# Shaping a nanobody against AhpD

The target is AhpD, a bacterial alkyl hydroperoxide reductase. Its site consists of several helical stretches and the N-terminal loop.

Target sequence: MGNSPAALNAYLAMSGALAEGDLKPADREAVYLAVSVGNGCQYCVSAHTVIAKKAGLLEEETLAVRRFESPDAKRAALLEFVRKVIAAKGFVADAEIEAVRTAGYSSGQIAEAVGYIGLATFSNLFNHVNDTELDFPAAKELES

Starting nanobody: EVQLVESGGGLVQAGGSLRLSCVASGITFLSFLMAWYRQPPGNERDWVATIMGKFTFYADSVKGRFTVSRDNAKNTLYLQMNSLEPEDTATYYCWDHELDIWGQGTLVTVSS

Backbone model:
Amino acid sequence: MGNSPAALNAYLAMSGALAEGDLKPADREAVYLAVSVGNGCQYCVSAHTVIAKKAGLLEEETLAVRRFESPDAKRAALLEFVRKVIAAKGFVADAEIEAVRTAGYSSGQIAEAVGYIGLATFSNLFNHVNDTELDFPAAKELES
Amino acid sequence: EVQLVESGGGLVQAGGSLRLSCVASGITFLSFLMAWYRQPPGNERDWVATIMGKFTFYADSVKGRFTVSRDNAKNTLYLQMNSLEPEDTATYYCWDHELDIWGQGTLVTVSS
């Protein structure tokens, strides 16, 4: 039995629109991967590690990104912003936005990064729904 | 490198069943959104079914007859096709939305 086409169409439309944006593929996947770790989606972490490498991240960087870090100082600033947005549910100070701009991201790219937080969270939560028994034995708790 | 390989196609009589498999190699998990498409001879590729997480979606022409599923432990996407009709004759492809890659296809022929 099929489910709501609206949910499928929403994910596809958002994914397609963001894919046309200015944020580089490596940054997109770094955000996606980091958010997936933060949301505790091990399946998503595994999948997006592969995708991130295809987008140009080295193995070592995929491990750092899972901690919202990067050896690339520009990307590290982006990931720190993403970490703060998630922790504060978007209530970040103007100085935090300016730090990302100073690192070299345009206002459009910053908006796209917030978009990728949403896109990753969508997929993370969809993978969790109806997967409770499978997730509990294998899932790792997030450490704060 | 990540590859998708379909199998399970063949010749079947109308009213019969087949189960197609799409095995992903080069990764340990299937992507969040995967789909089946089919290309009838001489026609464009048509959408058949999508699995998004554990949620499934079907084209009207196959609803109630086809079932898409996945086994993440085997890195395999399945398409169970029941009550097959001659118009189901096509090359069936799996697609990984996240990686934007396609398999090579498996031919299904449904005879009268």

All structures and effects are computed, not measured. Numbering is sequential along each chain, rather than by antibody convention. Each step alters the template, the best design so far. Substituted residues belong to the binder, and the residues they contact belong to the target.

## Step 1

Problem: Met52 in CDR2 packs against Ala7, Leu8, Tyr11, Phe122 and Phe126. Should methionine 52 to serine be considered a gain-of-binding variant?

Solution: No, it is predicted to lose binding. No reliable pose emerges; serine is probably too short and polar for this hydrophobic patch.

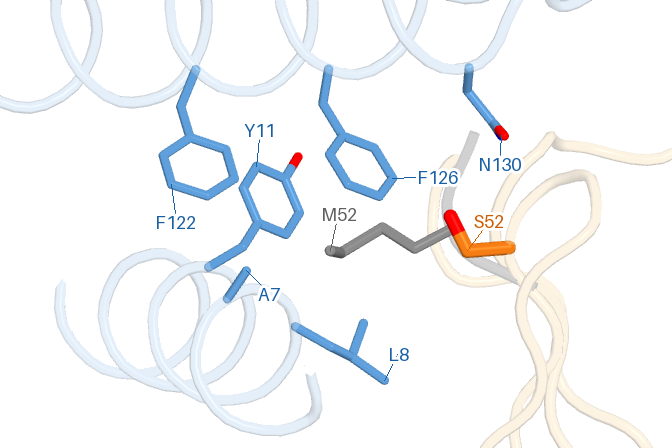
Methionine 52 to serine near Tyr11 and Phe126, with the old side chain gray, the new orange and target residues blue. Dashes in these pictures mark polar contacts in a single prediction; the discussion ignores those that don't recur across predictions.

## Step 2

Problem: Leu33 in CDR1 touches Leu8, Tyr11 and Leu12; Phe57 in CDR2 touches Asn3, Pro5 and Leu8. Is leucine 33 to glycine with phenylalanine 57 to aspartate worth synthesizing for tighter binding?

Solution: No, predicted binding is worse. The pose is uncertain, and either substitution could cost nonpolar packing.

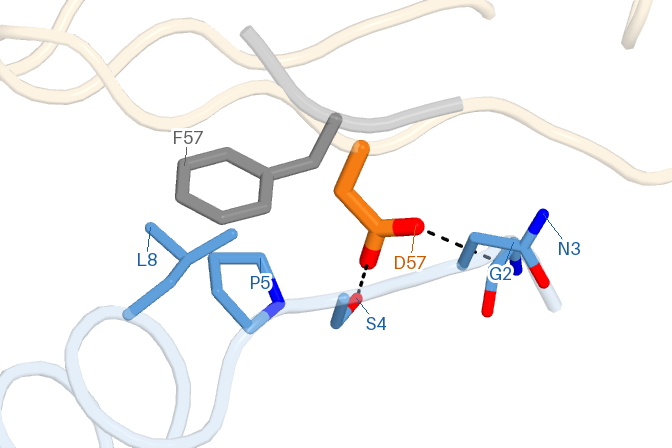
Phenylalanine 57 to aspartate near Asn3, Pro5 and Leu8.

## Step 3

Problem: Phe57 lies against Asn3, Pro5 and Leu8. True or false: phenylalanine 57 to valine strengthens binding.

Solution: False; modelled binding weakens, with no dependable pose. Valine may cover too little of this surface.

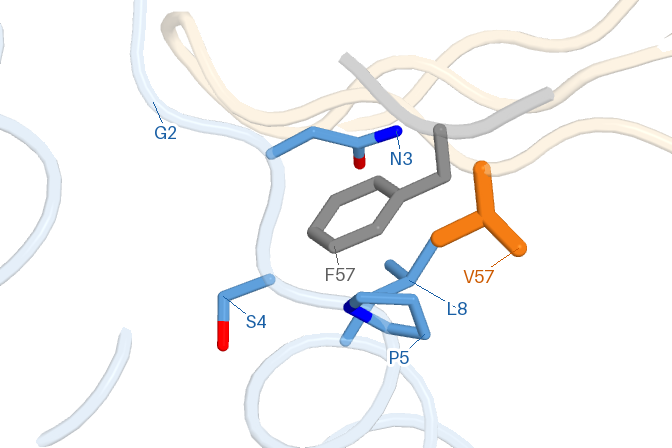
Phenylalanine 57 to valine near Pro5 and Leu8.

## Step 4

Problem: Given those same contacts, is phenylalanine 57 to leucine a gain-of-binding variant?

Solution: No, computed binding falls. Placement remains unsure, but a flat ring may suit Pro5 better than a branched chain does.

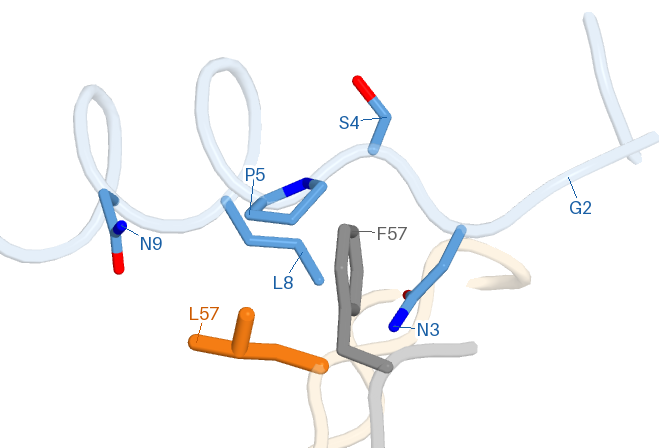
Phenylalanine 57 to leucine near Asn3, Pro5 and Leu8.

## Step 5

Problem: Gly53 in CDR2 only grazes Asn127. Is glycine 53 to alanine worth making?

Solution: Yes, predicted binding improves, and Ala53 enters the template. It packs against Asn130, although binder Lys54 loses a hydrogen bond to that residue's backbone. The methyl group may fill a gap or steady the loop.

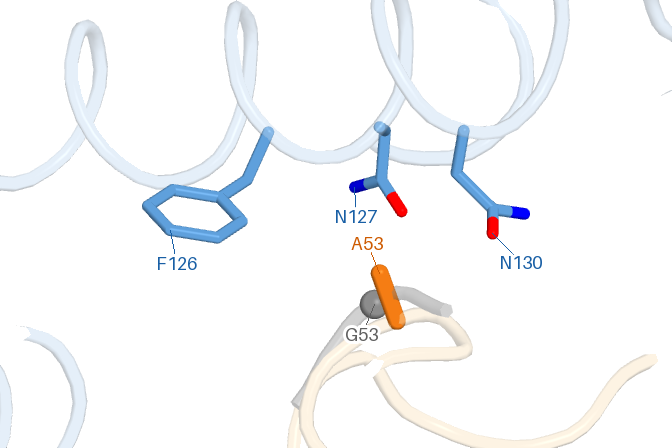
Glycine 53 to alanine near Asn127 and Asn130.

## Step 6

Problem: In CDR1, Phe29 touches Ala47, while Phe32 meets Tyr11, Phe122, Ser123, Phe126 and Asn127. True or false: changing phenylalanines 29 and 32 to leucine strengthens binding.

Solution: False; predicted binding is much weaker, and the pose is unresolved. Losing Phe32's aromatic packing is a plausible cause, though neither substitution is isolated.

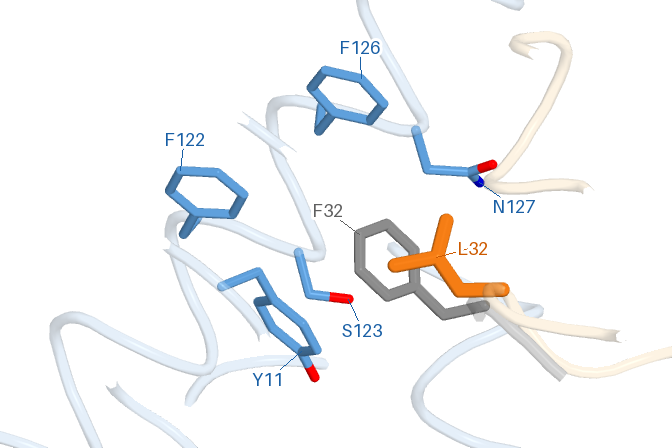
Phenylalanine 32 to leucine near Tyr11, Phe122 and Phe126.

## Step 7

Problem: Lys54 in CDR2 packs on Asn130 and bonds to it through its own backbone; Phe57 covers Asn3, Ser4, Pro5 and Leu8. Does lysine 54 to glutamate with phenylalanine 57 to histidine gain binding?

Solution: No, modelled binding drops sharply, without a trustworthy pose. Glutamate might repel the target's nearby Asp131, and histidine is more polar than phenylalanine.

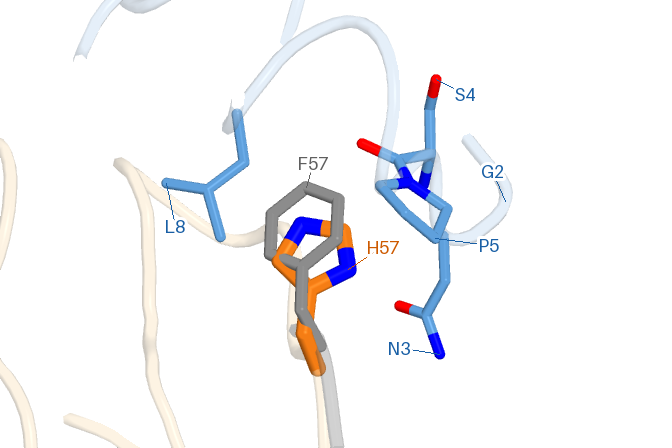
Phenylalanine 57 to histidine near Ser4, Pro5 and Leu8.

## Step 8

Problem: Phe57 still holds those contacts. Is phenylalanine 57 to serine worth synthesizing?

Solution: No, it is expected to bind worse. Its position is uncertain, but every replacement so far suggests a need for a broad hydrophobic ring.

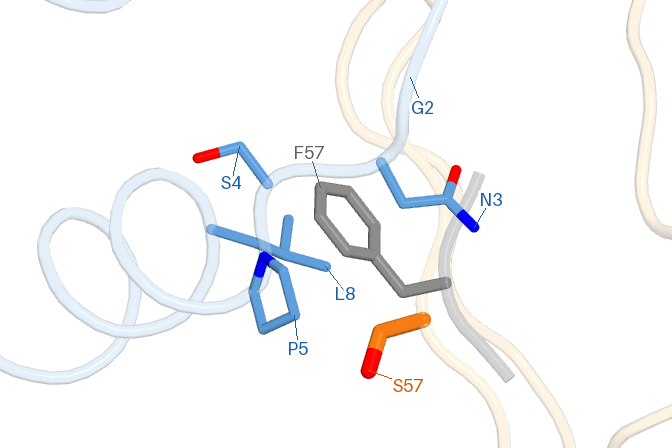
Phenylalanine 57 to serine near Asn3, Pro5 and Leu8.

## Step 9

Problem: Lys54 contacts Asn130, and Glu98 in CDR3 hydrogen-bonds to Tyr11. True or false: lysine 54 to tyrosine with glutamate 98 to tyrosine strengthens binding.

Solution: False; computed binding is far weaker. No convincing pose forms, and either bulky ring might disturb a polar contact.

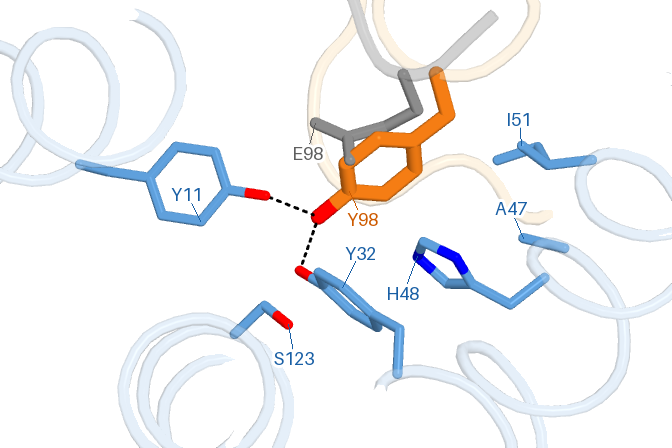
Glutamate 98 to tyrosine near Tyr11 and Ile51.

## Step 10

Problem: Met52 sits among Ala7, Leu8, Tyr11, Phe122 and Phe126. Is methionine 52 to glutamine a gain-of-binding variant?

Solution: No, the predicted loss is large and the pose doubtful. Glutamine roughly matches methionine's length, so polarity is the likelier problem.

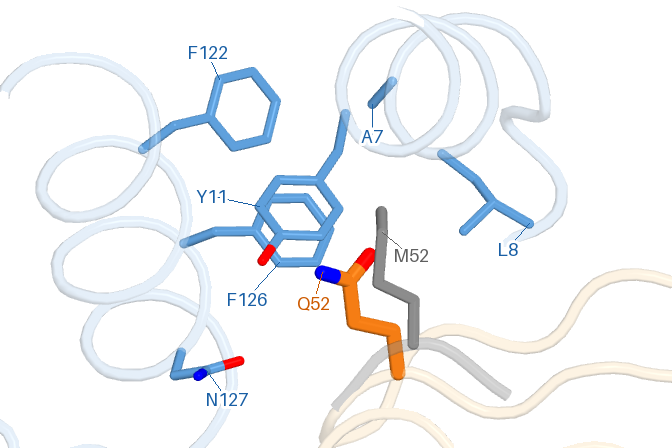
Methionine 52 to glutamine near Leu8, Phe122 and Phe126.

## Step 11

Problem: Phe32 contacts the patch around Tyr11 and Phe126; Leu33 touches Leu8, Tyr11 and Leu12. Is phenylalanine 32 to valine with leucine 33 to isoleucine worth making?

Solution: No, predicted binding is far worse, with no settled pose. Removing Phe32's ring is again suspect, but isoleucine could contribute.

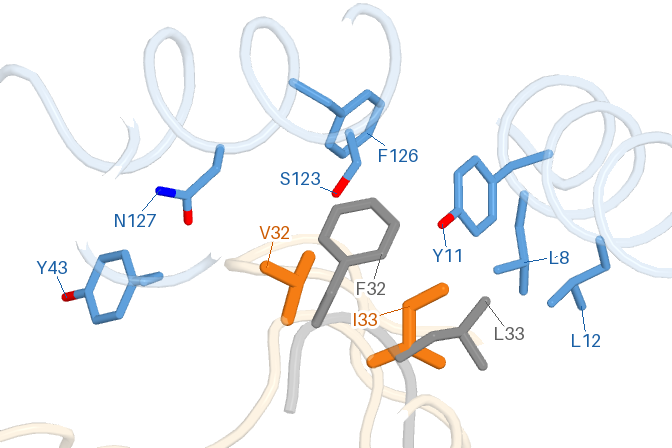
Phenylalanine 32 to valine and leucine 33 to isoleucine near Tyr11, Leu12 and Phe126.

## Step 12

Problem: Phe29 touches Ala47, and Ala53 touches Asn130. True or false: phenylalanine 29 to valine with alanine 53 to serine strengthens binding.

Solution: True, modelled binding improves, and both join the template. Val29 packs against Tyr43, Ser46 and Ala47, while Ser53 hydrogen-bonds to Asn127 and Asn130. Either gain could offset the backbone hydrogen bonds lost from binder Lys54 to Asn130 and binder Thr56 to Asn3.

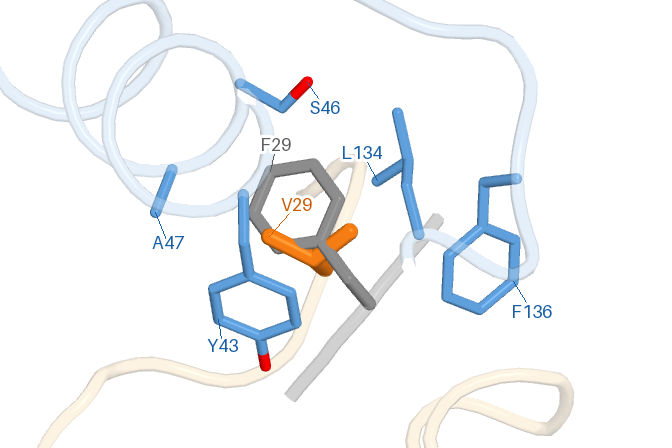
Phenylalanine 29 to valine near Tyr43, Ser46 and Ala47.

## Step 13

Problem: Ser53 bonds to Asn127 and Asn130; Phe55 in CDR2 packs on Phe126 and Asn130. Does serine 53 to histidine with phenylalanine 55 to tyrosine gain binding?

Solution: No, computed binding falls steeply, and the pose is unreliable. Histidine may crowd a space suited to small residues, though tyrosine may share the blame.

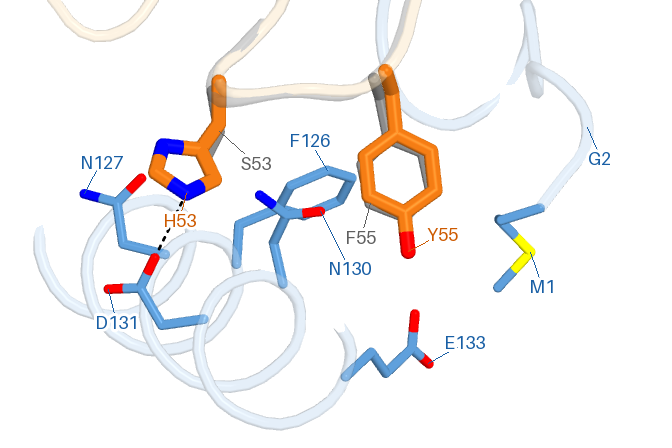
Serine 53 to histidine and phenylalanine 55 to tyrosine near Phe126, Asn127 and Asn130.

## Step 14

Problem: Phe55 rests against Phe126 and Asn130. Is phenylalanine 55 to asparagine worth synthesizing?

Solution: Yes, predicted binding is tighter, so the template takes Asn55. It still touches Phe126 and hydrogen-bonds to Asn3, Asn130 and the backbones of Met1 and Gly2. Binder Ser53 now also packs on Phe126. An amide, able to donate and accept hydrogen bonds, apparently suits this polar edge.

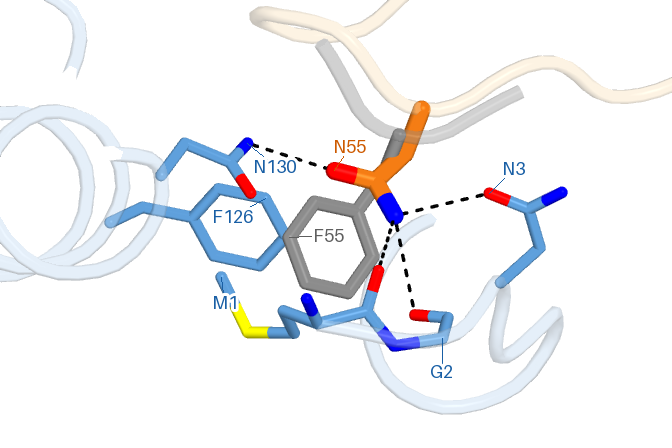
Phenylalanine 55 to asparagine near Met1, Gly2, Asn3 and Asn130.

## Step 15

Problem: Leu33 packs against Leu8, Tyr11 and Leu12. True or false: leucine 33 to valine strengthens binding.

Solution: False; predicted binding is essentially unchanged, and the template stays. Val33 touches only Tyr11, while binder Lys54 gains a hydrogen bond to Asp131's backbone, perhaps compensating.

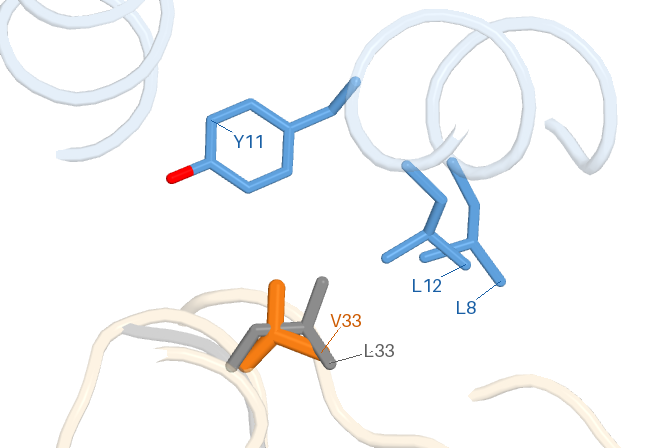
Leucine 33 to valine near Leu8, Tyr11 and Leu12.

## Step 16

Problem: In the current template, Val29 touches Tyr43, Ser46, Ala47 and Phe136. Is valine 29 to leucine a gain-of-binding variant?

Solution: No, modelled binding is much weaker. Leu29 trades Ala47 and Phe136 for Leu134. Binder Thr28 loses its hydrogen bond to Ser46's backbone, while binder Lys54 gains one to Asp131's backbone. Shape probably matters more than size, since the larger phenylalanine was accommodated earlier.

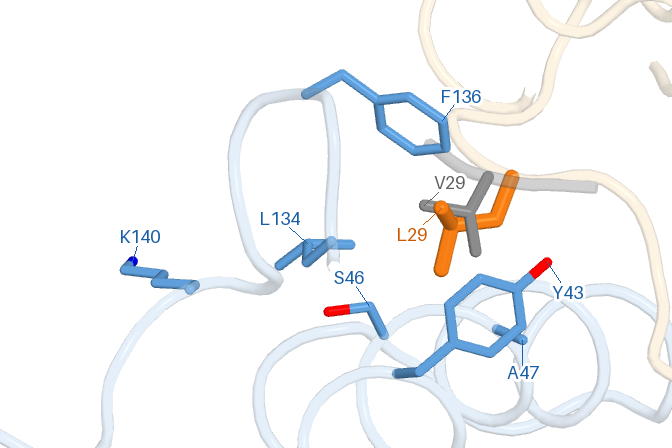
Valine 29 to leucine near Ser46, Ala47 and Leu134.

## Step 17

Problem: Leu33 touches Leu8, Tyr11 and Leu12; Thr50 in CDR2 touches Leu8. Is leucine 33 to valine with threonine 50 to tyrosine worth making?

Solution: Yes, predicted binding improves, and both are kept. Tyr50 covers Leu8 and Leu12, Val33 retains Tyr11, and binder His97 gains contact with Tyr11. Because Val33 alone was neutral, tyrosine probably drives the gain, perhaps using the room valine leaves.

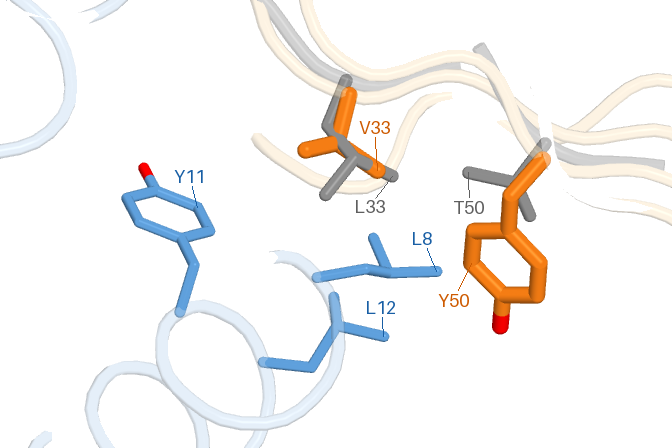
Leucine 33 to valine and threonine 50 to tyrosine near Leu8, Tyr11 and Leu12.

## What this target wants

The best design comes from step 17 and carries Val29, Val33, Tyr50, Ser53 and Asn55. It is predicted to bind far better than the starting nanobody, with a confidently modelled interface.

Final nanobody: EVQLVESGGGLVQAGGSLRLSCVASGITVLSFVMAWYRQPPGNERDWVAYIMSKNTFYADSVKGRFTVSRDNAKNTLYLQMNSLEPEDTATYYCWDHELDIWGQGTLVTVSS

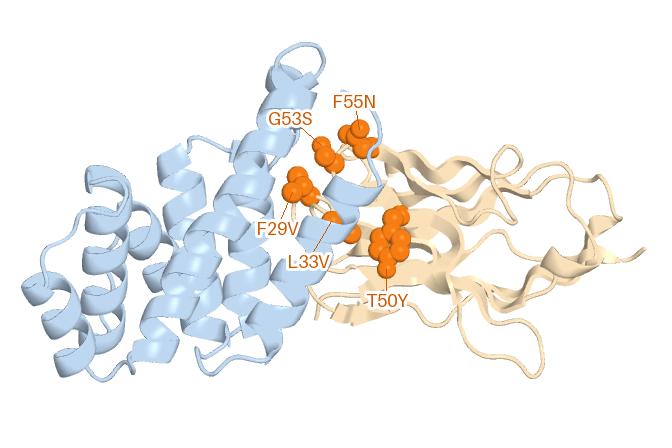
The final complex, with the target pale blue, the binder pale orange and side chains that differ from the start as orange spheres.

The predictions favor a hydrophobic core: binder Phe32 and Met52 against the target's Tyr11, Phe122 and Phe126, and binder Phe57 against Pro5 and Leu8. The Tyr50 ring, paired with compact Val33, covers the target's Leu8 and Leu12, while Val29 fits beside Tyr43, Ser46 and Ala47.

At the polar edge, they favor small hydrogen-bonding side chains, with binder Ser53 and Asn55 engaging the target's Asn127, Asn130 and N-terminus.

They disfavor polar residues at binder position 52, leucine at 29 and every tested replacement of Phe57. Binder Phe32, Lys54 and Glu98 also seem worth keeping, as does a small residue at 53, although the losses at those positions come only from paired substitutions.